Side-chain requirements of a nanobody directed at a bacterial thioesterase-like protein

The target was a bacterial fluoroacetyl-CoA-specific thioesterase-like domain-containing protein, with the sequence: MAELKIGLSAEMMIEVTKESTAAAVGSGSLEVFATPMMIAAMEEAACNAIFDVLGKGETSVGTMVNVEHLAPTPVGGVVHVWARLVEVDGRSLTFEVGASDEAGLVGRGKHKRFIVNADRFMEKAQSRK

The starting binder was a nanobody, numbered sequentially along its chain: QVQLVETGGGLVQPGGSLRLSCTASGFTFSDYWMNWVRQAPGKGLEWLSRINRDGSDIKYADSVKGRFTISRDNAKNTLYLQMNSLQPDDTAVYFCARSPYGRFIVLKTDGSWGQGTQVTVSS

The site comprised a target strand running from S9 to E15, nearby T17, F33 and V78, and a helical surface from M37 to D52. Initially, binder residues 105 to 110 of the CDR3 loop lay along the strand, making backbone hydrogen bonds, while residues 100 to 104 met the helical surface. No binder was made or tested, and all structures and binding effects were predicted.

The first step was Y101K, at a binder tyrosine that rested against target E44. Once this swap was introduced, the nanobody became a much weaker binder in the prediction. It could no longer be placed reliably on the target, so no contacts explained why a lysine fared badly beside a glutamate. The starting design remained the current lead.

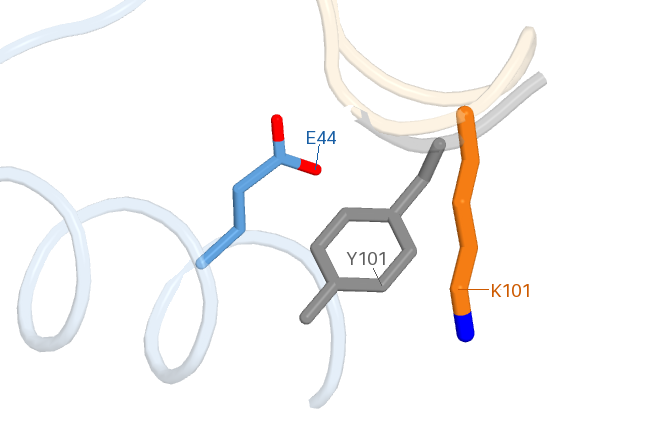
Y101K laid onto the earlier pose near target E44, with the old side chain gray, the new one orange and target residues blue. Throughout, dashed lines are the polar contacts of just the one model drawn; only those that persist from model to model count as bonds in the text.

In R103L/I105K, the original arginine touched target M37, and the isoleucine touched target E15 and T17. The pair was predicted to be favorable for binding and was carried forward. Both positions kept their partners, and binder P100 gained target N48. Leucine plausibly suited the nonpolar methionine, and lysine the acidic E15, but neither swap could be credited alone.

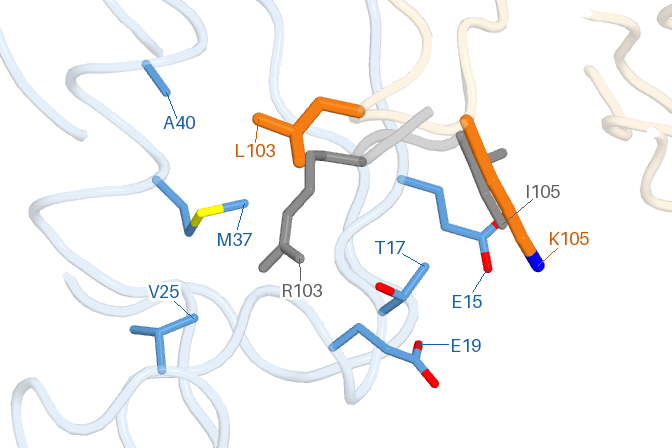
R103L/I105K with surrounding target residues, including E15, T17 and M37.

F104R replaced a ring that sat among target I14, M37, A40 and A41. The binder bearing it was expected to engage the target far less tightly than the current lead. No dependable bound arrangement emerged, probably because this hydrophobic patch could not compensate for burying a charge.

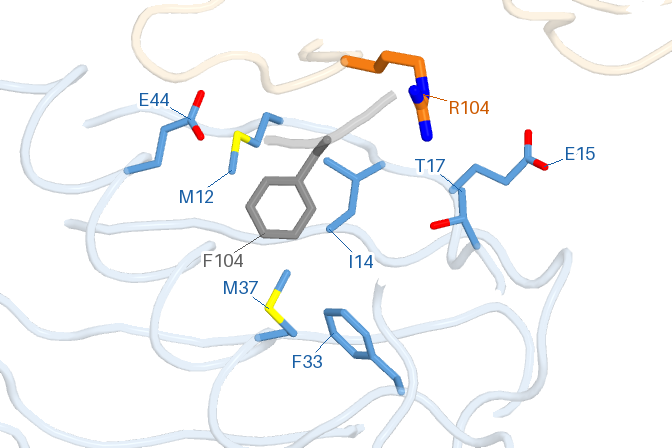
F104R laid onto the earlier pose, with target residues including I14, F33 and M37.

Y32F altered a CDR1 tyrosine lying against target F51. With it installed, the nanobody was modelled as a roughly equivalent binder, and the swap was not kept. Phenylalanine preserved the F51 contact, suggesting that the hydroxyl added little at this stage.

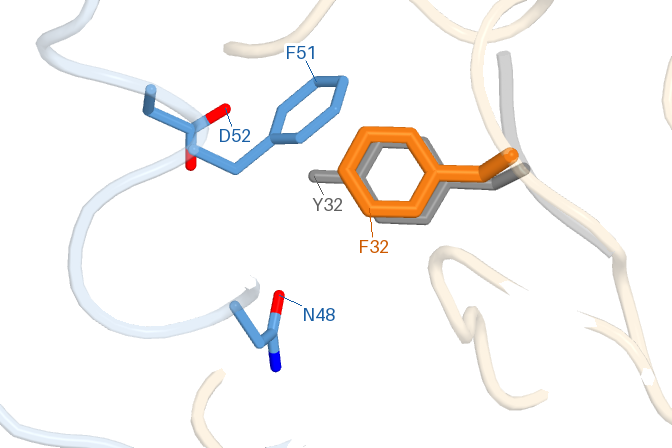
Y32F beside target N48, F51 and D52.

K108A shortened a lysine that touched target M13 and hydrogen-bonded to it through the backbone. Once alanine was introduced, the design became a tighter predicted binder and the current lead. Both M13 interactions survived, although binder D110 lost its backbone bond to target E11. The long, charged side chain was apparently unnecessary for strand pairing and may have been costly to confine.

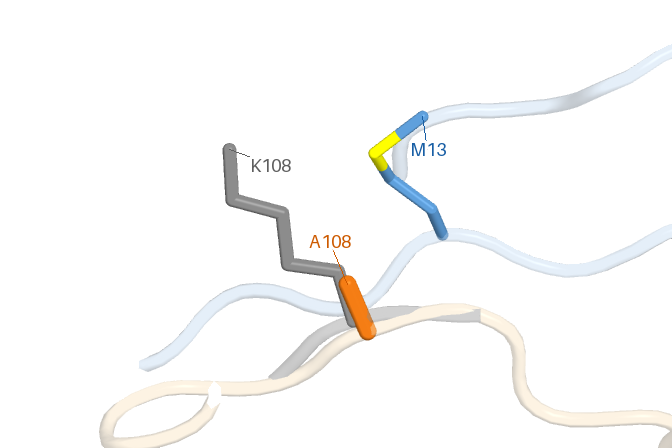
K108A beside target M13.

The next step, P100T, replaced a proline in contact with target E44 and N48. It was computed to be favorable for binding and joined the current lead. The threonine formed a hydrogen bond to N48 and leaned on target F51. A small side chain with both a hydroxyl and a methyl group probably suited this junction of polar and aromatic surface.

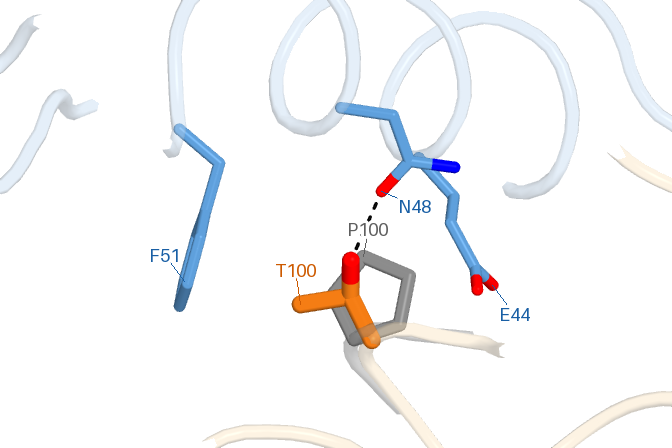
P100T with target E44, N48 and F51.

L107T/A108I changed two residues paired with the backbone of target M13, of which the leucine also lay against M13 and V78. The binder bearing both was predicted to engage the target far less tightly than the current lead. Backbone pairing persisted and T107 added a hydrogen bond, but the leucine's packing vanished, and binder F104 and T109 lost target M12. Reduced nonpolar contact was a likely cause, though either swap could have contributed.

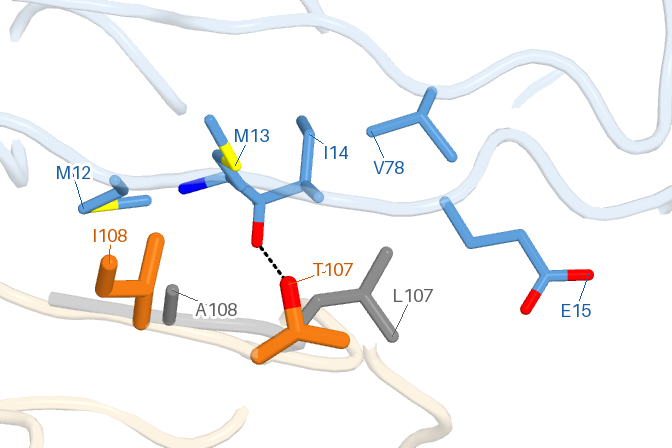
L107T/A108I with target M12 to E15 and V78.

T109I replaced a threonine resting on target M12. With isoleucine installed, the nanobody was expected to be a markedly inferior binder. The new residue only grazed target E11, M12 and N48, although binder D110 regained its backbone bond to E11. The larger, wholly nonpolar side chain seemed unable to settle as threonine had.

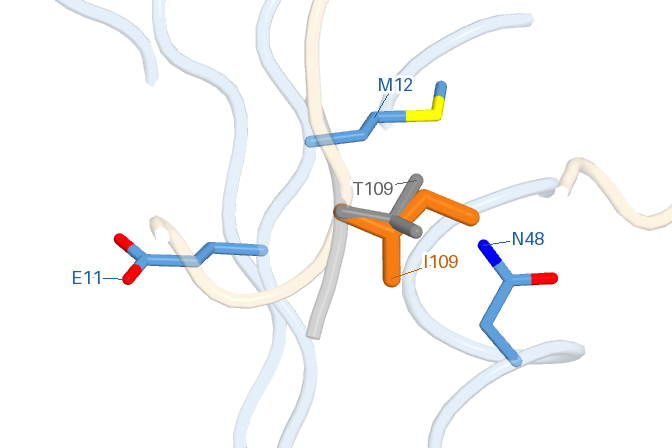
T109I with target E11, M12 and N48.

T109V exchanged the hydroxyl of that same M12-contacting threonine for a methyl group. Once valine was introduced, predicted binding became weaker. Valine scarcely reached target E11 and M12, and binder F104 and W113 lost target M12 and M13 respectively, while the D110 backbone bond returned. Since valine closely matches threonine in shape, the hydroxyl may have helped to position the loop.

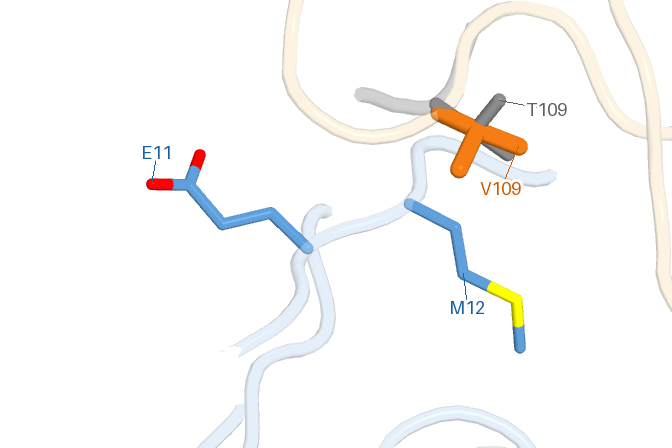
T109V with target E11 and M12.

Y101A removed a ring that lay on target E44, at a residue whose backbone also bonded to that glutamate. The swap was predicted to be about neutral for binding and was not retained. Alanine made only marginal contact with E44. The ring thus appeared dispensable, implying that the earlier Y101K penalty arose from the lysine itself.

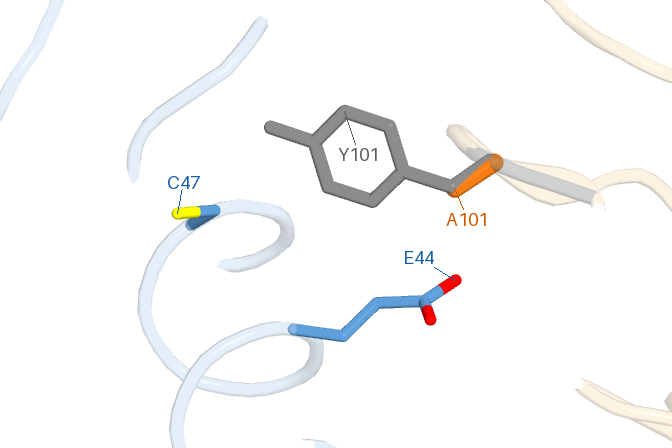
Y101A with target E44 and C47.

L107I moved the branch point of the leucine that touched target M13 and V78. The binder bearing this isomer was modelled to engage the target much less tightly than the current lead. Isoleucine kept the same partners, while binder F104 lost target M12 and D110 regained its backbone bond. These changes hardly explained so large an effect, but branching next to the backbone, shared with threonine, may have disturbed the loop.

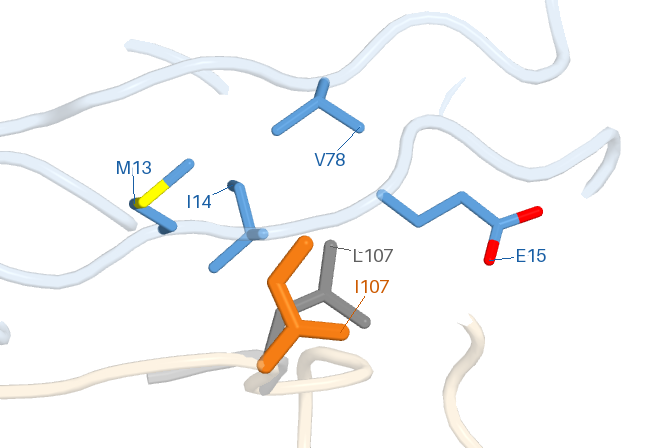
L107I with target M13, I14, E15 and V78.

F104E put an acid in place of the ring then surrounded by target M12, I14, M37, A40 and A41. With it installed, the design was computed to be a far inferior binder. Glutamate merely brushed I14 and M37, and binder L103 also lost M37. Together with F104R, this suggested that the patch required a nonpolar occupant and disfavored either charge.

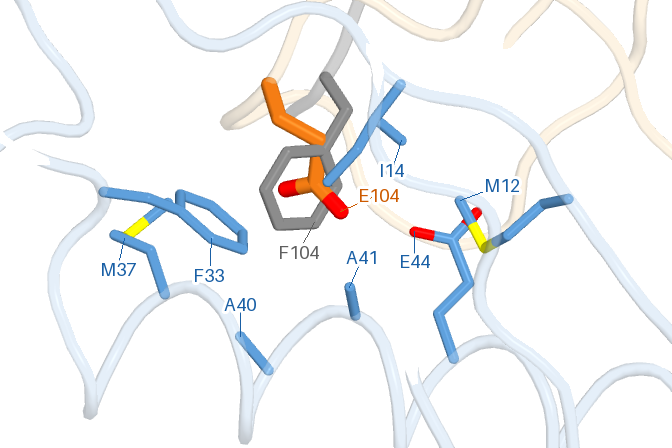
F104E among target residues including M12, I14, M37, A40 and A41.

S99G removed a serine side chain that only skimmed target E44. Once glycine was introduced, the nanobody became a weaker predicted binder. Contact at position 99 stayed marginal and binder T100 gained E44, but the salt bridge from binder R98 to target D52 was lost. Added flexibility may have unsettled the base of CDR3.

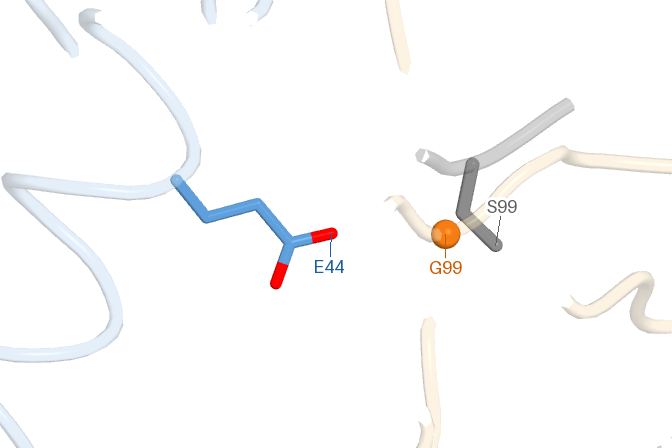
S99G near target E44.

F27Y added a hydroxyl to a CDR1 phenylalanine that hardly reached target D52. It was modelled as essentially neutral for binding, and the current lead was unchanged. Tyrosine remained equally peripheral, which probably left it little to contribute.

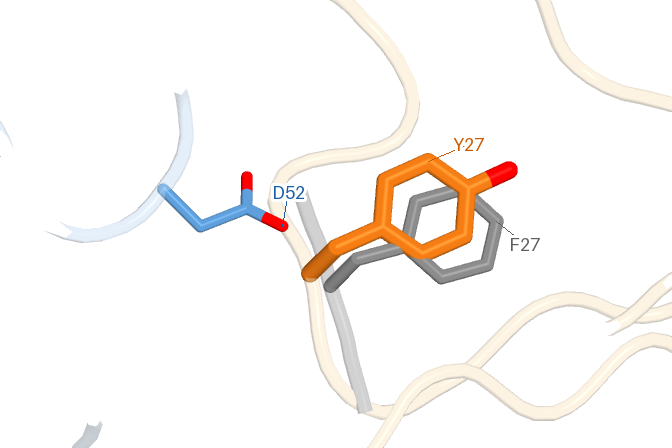
F27Y near target D52.

T100P/L103R restored two starting residues, replacing the threonine at target N48 and F51 and the leucine at target M37. The binder bearing them was expected to engage the target less tightly than the current lead. Arginine still touched M37, whereas proline touched N48 without the hydrogen bond and lost F51. This agreed with the earlier gain from P100T but left the role of position 103 unresolved.

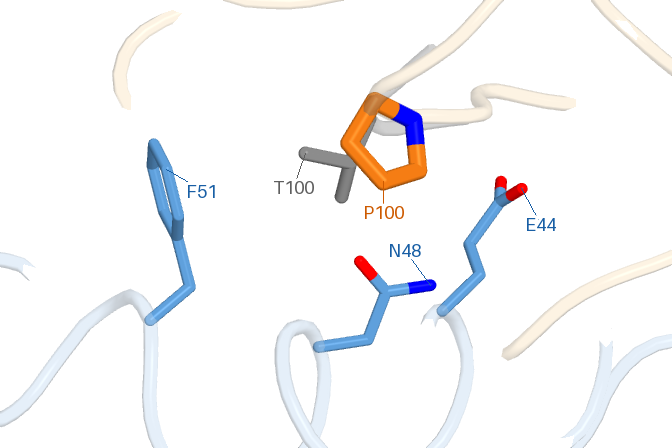
T100P with target E44, N48 and F51.

D110H replaced an aspartate that touched target A10 and lay close to the similarly charged target E11. With histidine installed, the nanobody was predicted to be an inferior binder. Histidine lay against E11 and hydrogen-bonded to it, but binder R98 lost its salt bridge to target D52, and binder W113 lost target M13. Losses elsewhere seemingly outweighed the relief of a local repulsion.

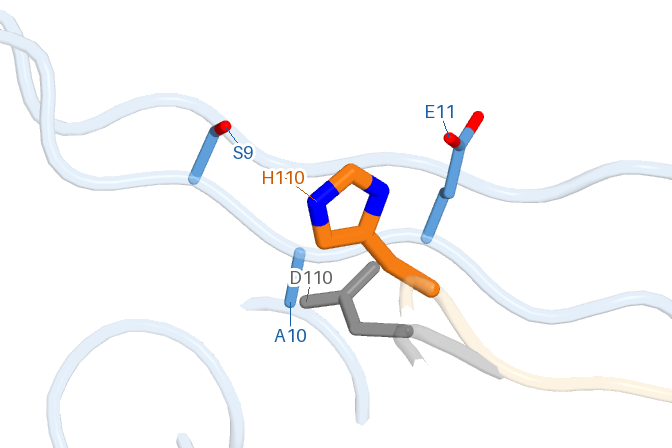
D110H with target S9, A10 and E11.

K105G removed a lysine that lay across target E15 and T17 and paired with the E15 backbone. Once this swap was introduced, computed binding became far weaker. Glycine lost the backbone bond and only skirted the strand, and although binder L107 gained E15, the R98 salt bridge and W113 contact disappeared. A side chain here probably supplied packing and helped to keep the backbone extended.

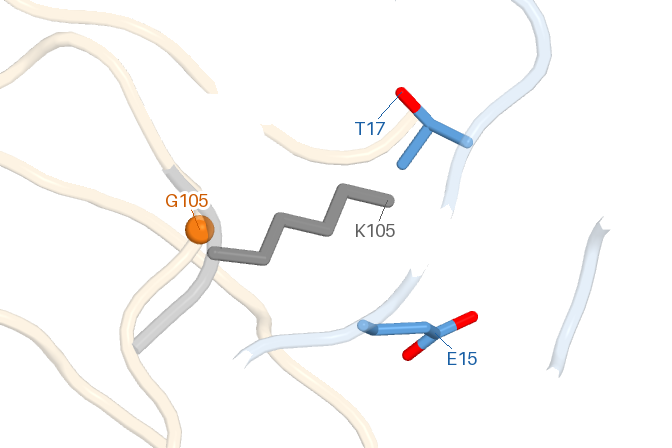
K105G with target E15 and T17.

T109R placed a long, charged residue where threonine touched target M12. The swap was predicted to be unfavorable for binding. Arginine reached target M12 and N48, and binder D110 regained its backbone bond, yet binder F104 lost M12. As with valine and isoleucine, losing threonine may have shifted the seating of the loop.

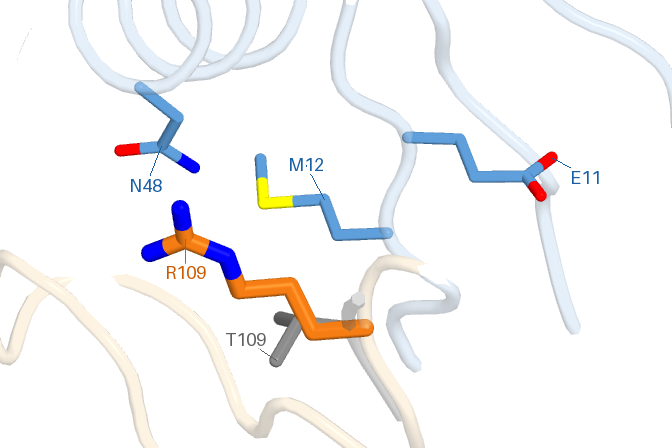
T109R with target E11, M12 and N48.

The best design carried P100T/R103L/I105K/K108A, had a confidently modelled interface and was predicted to bind far better than the start: QVQLVETGGGLVQPGGSLRLSCTASGFTFSDYWMNWVRQAPGKGLEWLSRINRDGSDIKYADSVKGRFTISRDNAKNTLYLQMNSLQPDDTAVYFCARSTYGLFKVLATDGSWGQGTQVTVSS

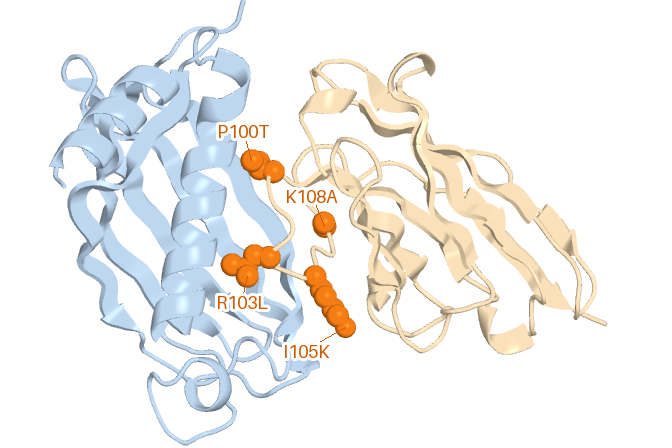
The final complex, with the target pale blue, the binder pale orange and side chains differing from the start as orange spheres.

Overall, the predictions favored a CDR3 that paired with the target strand at M13 and E15 while seating the nonpolar ring of F104 between strand and helix. Along the strand, they favored a substantial side chain at binder position 105, leucine at 107, a small alanine at 108 and threonine at 109. On the helix, they favored binder T100 against target N48 and F51, apparently supported by the salt bridge from binder R98 to target D52. Leucine at 103 and lysine at 105 were beneficial as a pair, while binder positions 27 and 32 tolerated aromatic exchanges and 101 tolerated alanine.

The predictions argued against charge at binder position 104, lysine at 101, glycine at 99 or 105, branching next to the backbone at 107 and histidine at 110. They also gave no reason to pursue the backbone bond to target E11, which repeatedly appeared in designs expected to bind less well.